# Side-chain replacements in a minibinder against the biofilm regulator BssR

BssR is a small protein of the Enterobacteriaceae that regulates biofilm formation. The site considered here was a largely helical surface with adjoining loops, in which hydrophobic side chains lay among charged ones.

Target sequence: MPGRHKQDLVQKMIAAQSELQRYLILHKAKGYMADSDSAQLREILFGLCSTLREQFPLFRSILTQEEVMAFQEGTGALTTAALCLMGGKHDCPRFVAVDTAKLEQNLKIVQRATGYLTRNHTVQDA

The starting binder, an 88-residue design with three helices: GEEERRRLFQAVKRVKRRQARRAAARQRRQAEAREATGGHDPLQQQLDRIQNRIDQIVLAVLLYLLDSLAAGTPITPAGAVAYVRKVL

Modelled complex:
């Protein structure tokens, strides 16, 4: 069962990564996002970060040191992104402009983490 | 140990709930201000930014404590400041 928990969490991290990437593409194109869009992404990221922190100790023992680092770095980057989405410039009442450079830096960290965690899945081993 | 970790998770949850309630109230006030004043209230916007920043700092410190306990690394004032500066 611990390997299934690991795989489930990695898939959730990849889904969150995709949502963050979509948000950034739209934000960079428009210069802002609706407050509701930022709040939805923030809730997704905070929820996943809580799950990661709660469940990581349950399967840490089956991970290599590099996998532990990848989970910790990915969780940290998702946390930083969620905190970034809490604040923004509110020059217009229902819109927000967030620090997209910080979001982008942390998306790259999440992508590295999920990339590593999926590369350790070997289907050719007997 | 584990009771400290549980208390920290509950504290994070309380701050998130408080932040969500404030965000909902803020959106309602902004909608009402648009109707009454054309949607601009720079003092309220500044107060909202300050409240968000306070919540961000509190959450960052709580998460630093959680991560330090999980990793078994020392909790220090310098470490807390470094974590907060990194995430904010």
């Amino acid at each position: 069962m611990p390997g299934r928990h690991k795989q489930d969490l990695v898939q959730k991290m990849i889904a969150a990564q995709s949502e963050l990437q979509r948000y950034l593409i739209l934000h960079k194109a428009k210069g802002y996002m609706a407050d509701s869009d930022s709040a939805q992404l923030r809730e997704i990221l905070f929820g996943l970060c809580s799950t990661l922190r709660e469940q990581f100790p349950l399967f840490r023992s089956i991970l290599t040191q590099e996998e532990v680092m990848a989970f910790q770095e990915g969780t940290g980057a998702l946390t930083t992104a969620a905190l970034c989405l809490m604040g923004g410039k509110h020059d217009c009442p229902r819109f927000v402009a967030v620090d997209t450079a910080k979001l982008e830096q942390n998306l790259k960290i999440v992508q590295r983490a999920t990339g590593y965690l999926t590369r350790n899945h070997t289907v050719q081993d007997a | 140990g584990e009771e400290e970790r549980r208390r920290l998770f509950q504290a994070v949850k309380r701050v998130k709930r408080r932040q969500a309630r404030r965000a909902a109230a803020r959106q309602r006030r902004q909608a009402e201000a648009r109707e009454a004043t054309g949607g601009h209230d720079p003092l309220q916007q500044q107060l909202d930014r300050i409240q968000n920043r306070i919540d961000q700092i509190v959450l960052a410190v709580l998460l630093y404590l959680l991560d330090s306990l999980a990793a078994g690394t020392p909790i220090t004032p310098a470490g807390a400041v470094a974590y907060v500066r990194k995430v904010l």

All structures and effects were computed, with each verdict drawn from the predicted interface and none from experiment. Each candidate was compared with its parent sequence, the best design at that point.

## 1. Q30L and L59Y

In the binder's first helix, Gln30 lay against target Pro93 and hydrogen-bonded to its backbone. In the second, Leu59 rested on target Leu83 and Met86. With both replaced, the binder was predicted to bind far less avidly than the parent sequence, which was retained.

Leu30 still touched Pro93, but its side chain could not form the hydrogen bond. Tyr59 kept Leu83 and exchanged Met86 for target Phe46. Either the missing bond or the altered packing could have been responsible.

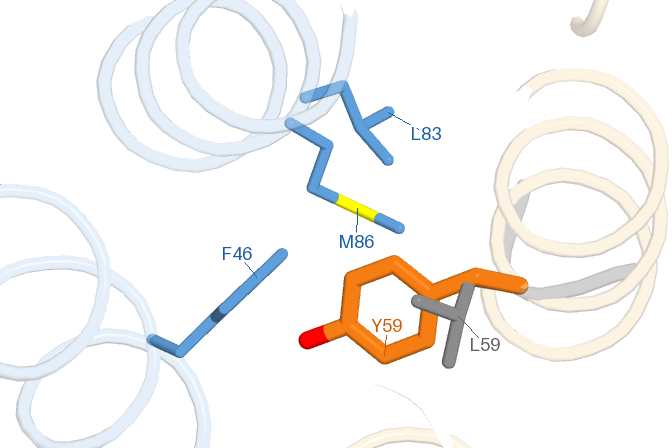
Replacement L59Y is shown with the old side chain in gray, the new one in orange, and target Phe46, Leu83 and Met86 in blue. Dashes in these pictures mark polar contacts in a single prediction; the discussion ignores those that don't recur across predictions.

## 2. Q56I and D67R

In the second helix, binder Gln56 hydrogen-bonded to the backbone of target Leu83 and touched Met86, while binder Asp67 formed a salt bridge with target Arg53. Predicted binding with these replacements worsened sharply.

The candidate could not be placed reliably on the target. Isoleucine lacks a hydrogen-bonding side chain, and arginine would face another positive charge, so both changes were plausible causes.

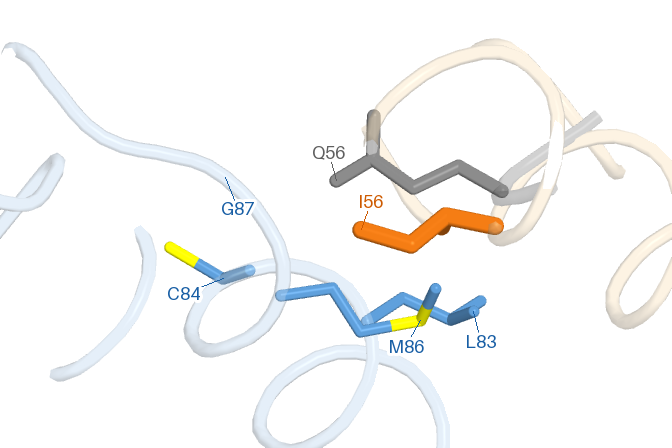
Replacement Q56I is superimposed on the parent's pose beside target Leu83, Cys84, Met86 and Gly87.

## 3. F9L and K86R

Binder Phe9, in the first helix, lay against target Arg53 and Glu54, whereas Lys86, in the third, only grazed target Thr80 and Lys102. Following the replacements, the binder was expected to bind less tightly.

Leu9 kept Glu54 but lost Arg53, and Arg86 remained marginal. A new salt bridge between binder Lys13 and target Glu54 did not offset the decline. The broad ring may have covered Arg53 better than leucine could, although F9L was not tested alone.

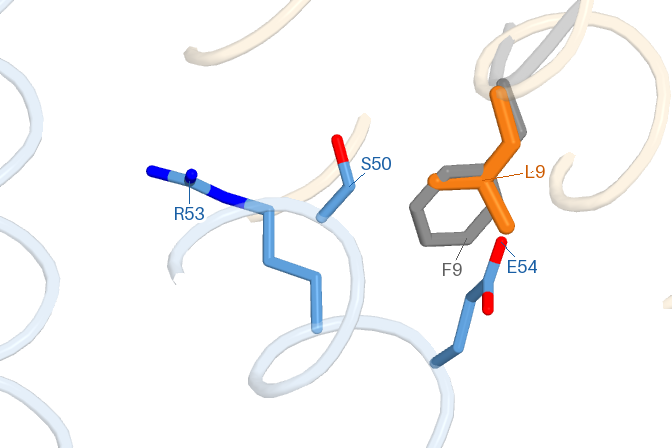
Replacement F9L is shown with target Ser50, Arg53 and Glu54.

## 4. A20V

Ala20, in the binder's first helix, had no consistent partner on the target. With valine there, predicted affinity held roughly steady, and the replacement was not kept. Val20 only brushed target Glu43, probably burying too little surface to matter.

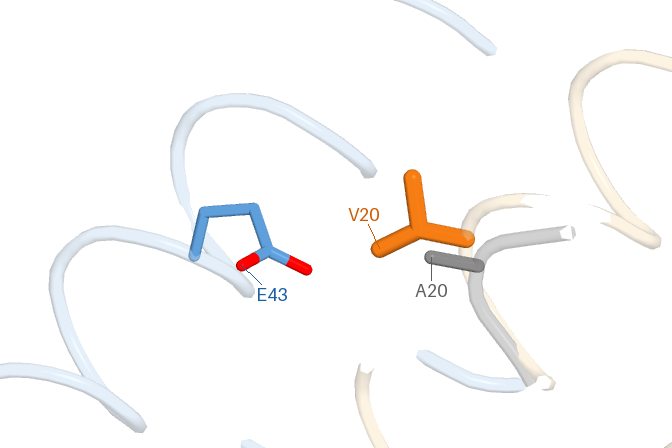
Replacement A20V appears beside target Glu43.

## 5. Q27R

Further along that helix, Gln27 made glancing contact with target Asp35 and Ser36. The binder with Q27R was predicted to bind about as avidly as the parent sequence, so glutamine stayed.

Arg27 did form a salt bridge with Asp35. Such pairs can yield little net benefit when both charges are already well hydrated, which may have been the case here.

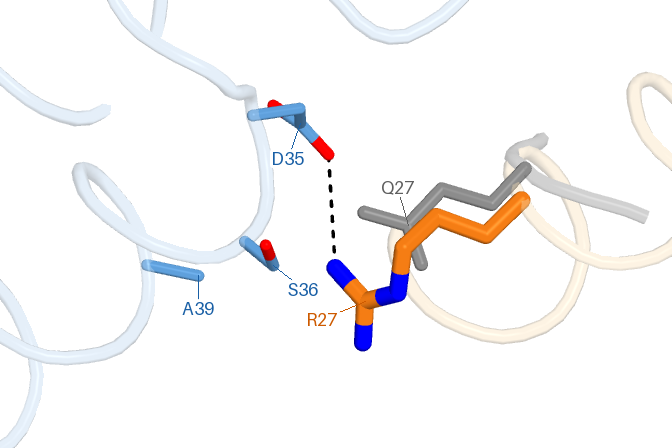
Replacement Q27R is shown with target Asp35, Ser36 and Ala39.

## 6. R34N and A60H

Binder Arg34, in the first helix, rested on target Pro93, close to the like charge of target Arg94. Ala60, in the second helix, scarcely reached target Leu83. Modelled binding with the two replacements deteriorated greatly.

No dependable arrangement of the complex emerged. Asparagine may have sacrificed packing worth more than any relief from repulsion, or histidine may have been too bulky beside Leu83.

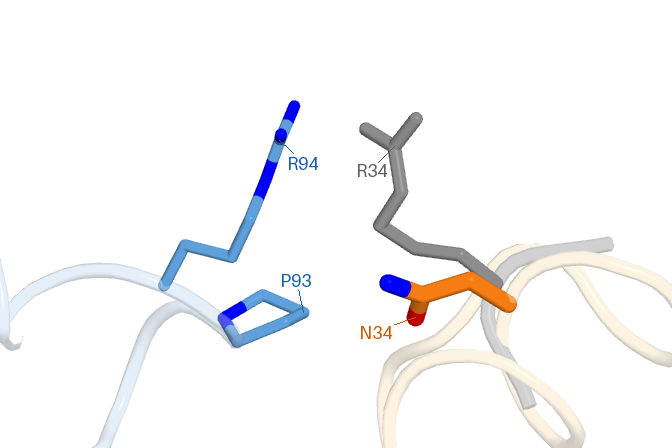
Replacement R34N is superimposed on the parent's pose near target Pro93 and Arg94.

## 7. Q30L and V87Y

This candidate replaced binder Gln30, the partner of target Pro93, together with Val87, which sat in the third helix against target Thr80 and Leu83. Following these changes, the binder was expected to bind much less tightly.

Its position was too uncertain for contacts to be assigned. Tyrosine might have crowded a space suited to valine, but Q30L, shared with the first candidate, might equally have sufficed.

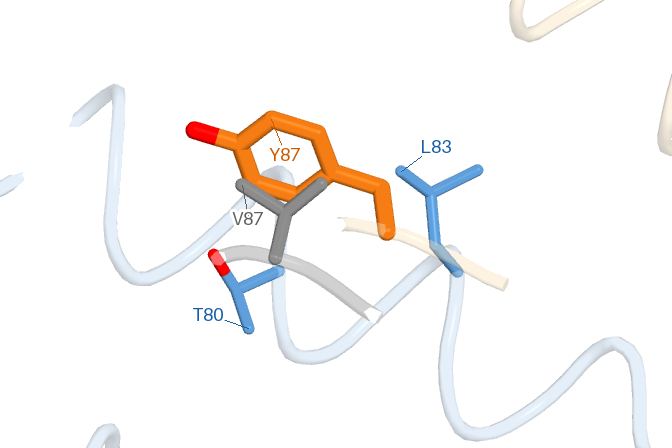
Replacement V87Y is shown with target Thr80 and Leu83.

## 8. Q30E and L59K

Charges were introduced at binder Gln30, which bonded to the backbone of target Pro93, and at binder Leu59, which touched target Leu83 and Met86. When the binder carried both, its computed affinity fell steeply, leaving the starting design as the parent sequence.

The binding geometry was again unresolved. Glutamate cannot donate a hydrogen bond as glutamine does, and lysine is costly to bury among hydrophobic groups, so either might have done the harm.

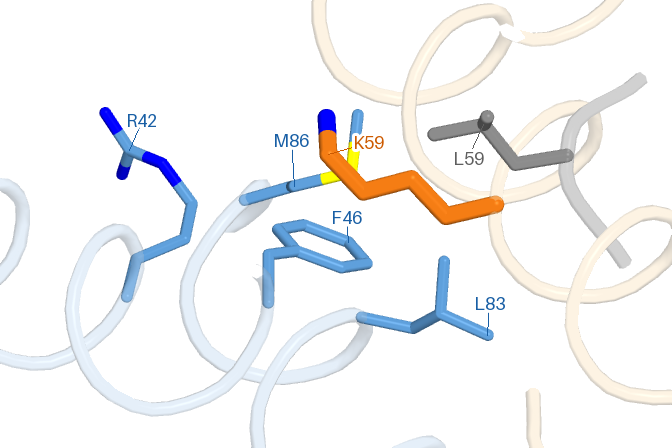
Replacement L59K is superimposed on the parent's pose among target Arg42, Phe46, Leu83 and Met86.

## 9. R49E and A71F

Toward opposite ends of the binder's second helix, Arg49 skimmed target Gly88 and Ala71 made no lasting contact. The binder with both replacements was predicted to bind more avidly, and it became the parent sequence.

Glu49 lay against target Lys89, while the new ring settled among target Phe56, Phe71, Gln72 and Thr75. Elsewhere, binder Lys16 paired with target Glu43. Target Arg53 lost contact with binder Phe9 but gained packing from binder Ala70 and a hydrogen bond from binder Tyr83. Filling an unused aromatic patch and matching a positive charge were both plausible benefits, though they could not be separated.

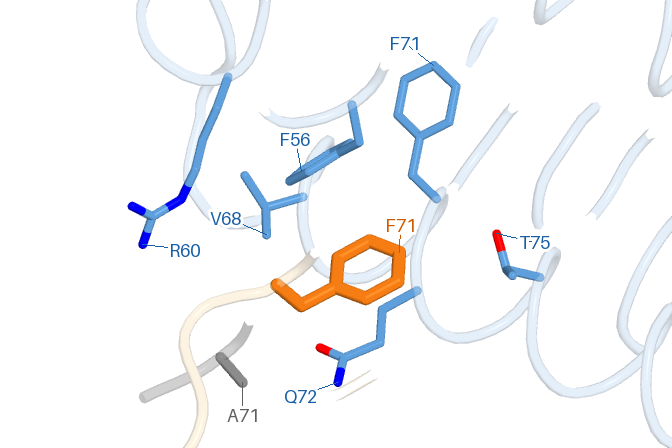
Binder replacement A71F is shown with target Phe56, Phe71, Gln72 and Thr75.

## 10. L8A and Q46A

Neither Leu8, in the binder's first helix, nor Gln46, in its second, consistently touched the target. Predicted binding with alanine at both positions improved, and both replacements were carried forward.

The alanines also lacked stable contacts. Binder Phe9 regained target Arg53, while binder Gln19 and Leu63 lost target Met86 and Arg53, respectively. These shifts did not explain the gain.

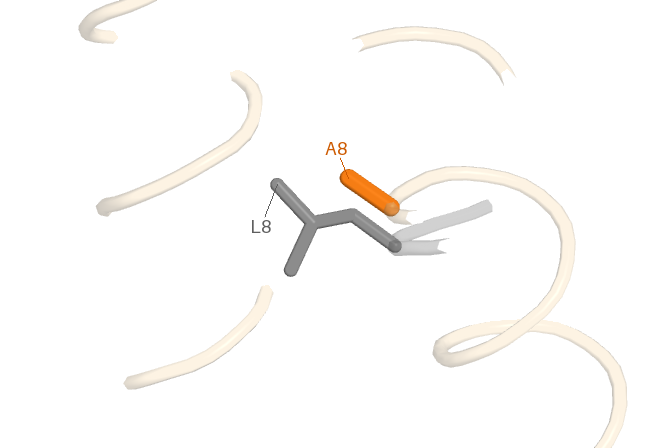
Replacement L8A is shown with no target residue near enough to be drawn.

## 11. N52D and F71W

In the second helix, binder Asn52 hydrogen-bonded to the backbone of target Met86, and binder Phe71 occupied the patch around target Phe56. Following their replacement, the binder was expected to bind far less tightly, and the candidate was dropped.

Asp52 disengaged, and Trp71 stayed in the patch but lost target Phe71. Binder Phe9 and Asp67 no longer packed against target Arg53, although binder Gln19 regained Met86. The larger ring may have disturbed the fit, or the new charge may have been poorly tolerated beside the target backbone.

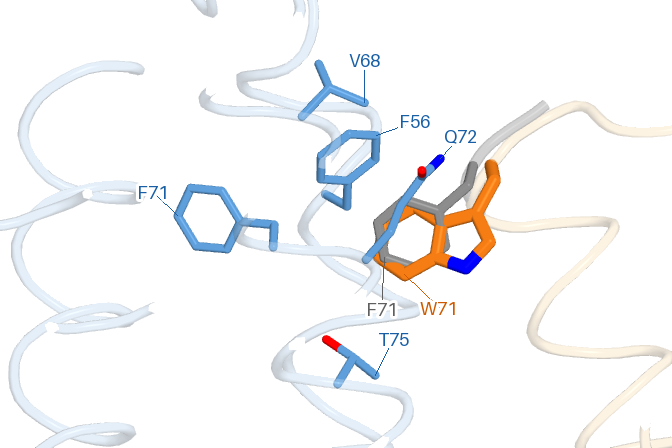
Binder replacement F71W is shown with target Phe56, Phe71, Gln72 and Thr75.

## 12. E49D and D67Q

In the parent's second helix, Glu49 now only grazed target Lys89, while Asp67 lay against target Arg53 in a salt bridge. With both replaced, predicted affinity fell markedly, and neither change was kept.

No trustworthy pose was obtained. As with D67R, removal of the negative charge facing Arg53 was a likely cause, but neither replacement of Asp67 was examined alone.

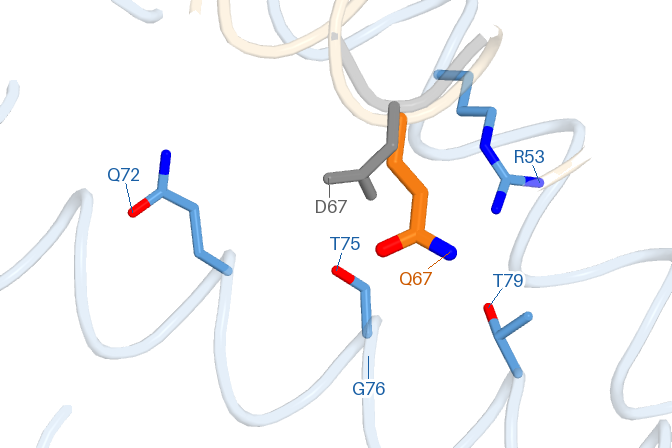
Replacement D67Q is shown with target Arg53, Gln72, Thr75 and Thr79.

## 13. L66E

Leu66, in the binder's second helix, made only slight contact with target Arg53. The binder with L66E was predicted to bind far more avidly, and it became the parent sequence.

Glu66 itself merely brushed target Ser50 and Arg53. In the binder's first helix, however, Arg5 reached target Pro57, and target Glu54 gained a hydrogen bond from binder Gln10 and a salt bridge from binder Lys13. Binder Phe9 lost target Ser50, and the bonds from binder Lys16 to target Glu43 and from binder Asn52 to target Met86 disappeared. Added negative charge near Arg53 may have favored a better seating of the binder, since direct contact hardly accounted for the gain.

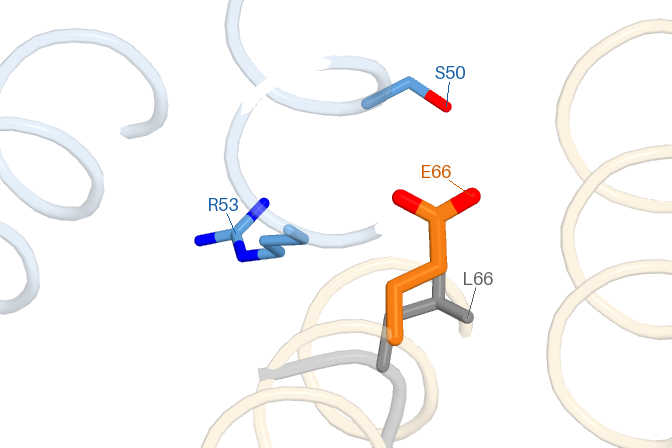
Replacement L66E appears beside target Ser50 and Arg53.

## 14. K16Y

Lys16, in the binder's first helix, by now only skimmed target Phe46 and Ser50. Computed binding with K16Y held about level, and lysine was retained. Tyr16 did rest against Phe46, suggesting that extra packing at this position offered little net advantage.

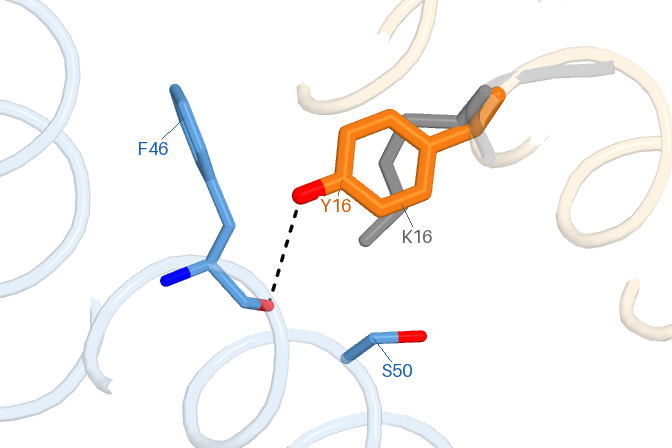
Replacement K16Y is shown with target Phe46 and Ser50.

## 15. A70P

Ala70, late in the binder's second helix, sat against target Arg53. Following A70P, the binder was expected to bind much less tightly, so alanine stayed.

Pro70 only grazed target Arg53 and Pro57. Binder Glu66 gained packing against Arg53, but binder Arg5 and Glu35 lost theirs against target Pro57 and Arg94, respectively. Proline lacks the backbone amide hydrogen that a helix uses, and a resulting distortion could explain such widely separated losses.

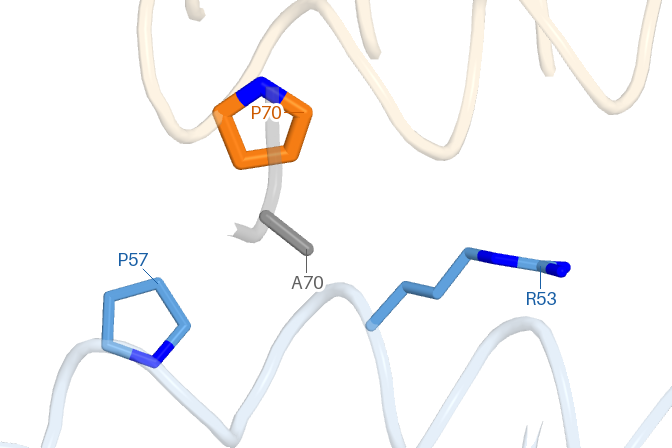
Replacement A70P is shown with target Arg53 and Pro57.

## 16. E35K

Glu35, in the binder's first helix, touched target Pro93 and Arg94 and formed a salt bridge with the latter. When the binder carried lysine instead, its predicted affinity fell, and the replacement was rejected.

Lys35 kept only Pro93. Binder Gln27 lost its hydrogen bond to target Arg42, and binder Arg34 lost its bonds to target Asp35 and His90, although binder Leu59 gained target Leu83. Repulsion from Arg94 probably loosened this polar network.

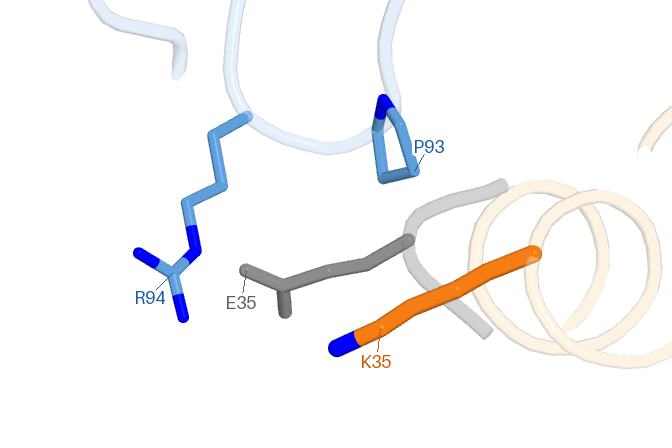
Replacement E35K is shown with target Pro93 and Arg94.

## The resulting design and the preferences of BssR

The best design was candidate 13, which carried L8A, Q46A, R49E, L66E and A71F. It had a confidently modelled interface and was predicted to bind far better than the starting design.

Final sequence: GEEERRRAFQAVKRVKRRQARRAAARQRRQAEAREATGGHDPLQQALDEIQNRIDQIVLAVLLYLEDSLAFGTPITPAGAVAYVRKVL

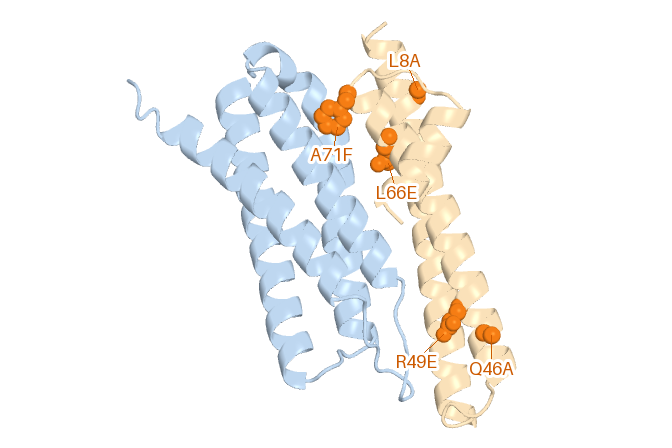
The final complex is shown with the target in pale blue, the binder in pale orange, and side chains that differ from the start as orange spheres.

The predictions favored a binder that surrounded target Arg53, with an acid at position 67 and another nearby at 66, an aromatic ring at 9, alanine at 70 and a hydrogen-bonding tyrosine at 83. Aliphatic residues at binder positions 59, 63, 87 and 88 covered the surface around target Leu83 and Met86, where binder Gln56 bonded to the backbone. Phenylalanine at binder position 71, facing target Phe56, and glutamate at 49, facing target Lys89, were favored as a pair. Along the first helix, binder Gln10 and Lys13 complemented target Glu54, while binder Arg34 and Glu35 matched the opposite charges of target Asp35 and Arg94.

The predictions disfavored proline at binder position 70 and lysine at 35. Less certainly, because the replacements came in pairs, they argued against removing the acid at 67 or the glutamines at 30 and 56, placing bulk or charge at 59, and enlarging 60, 71 or 87. Added contacts at 16, 20 and 27 made little difference. Overall, the predictions favored intact helices, closely fitted hydrophobic side chains and complementary charge, particularly around target Arg53.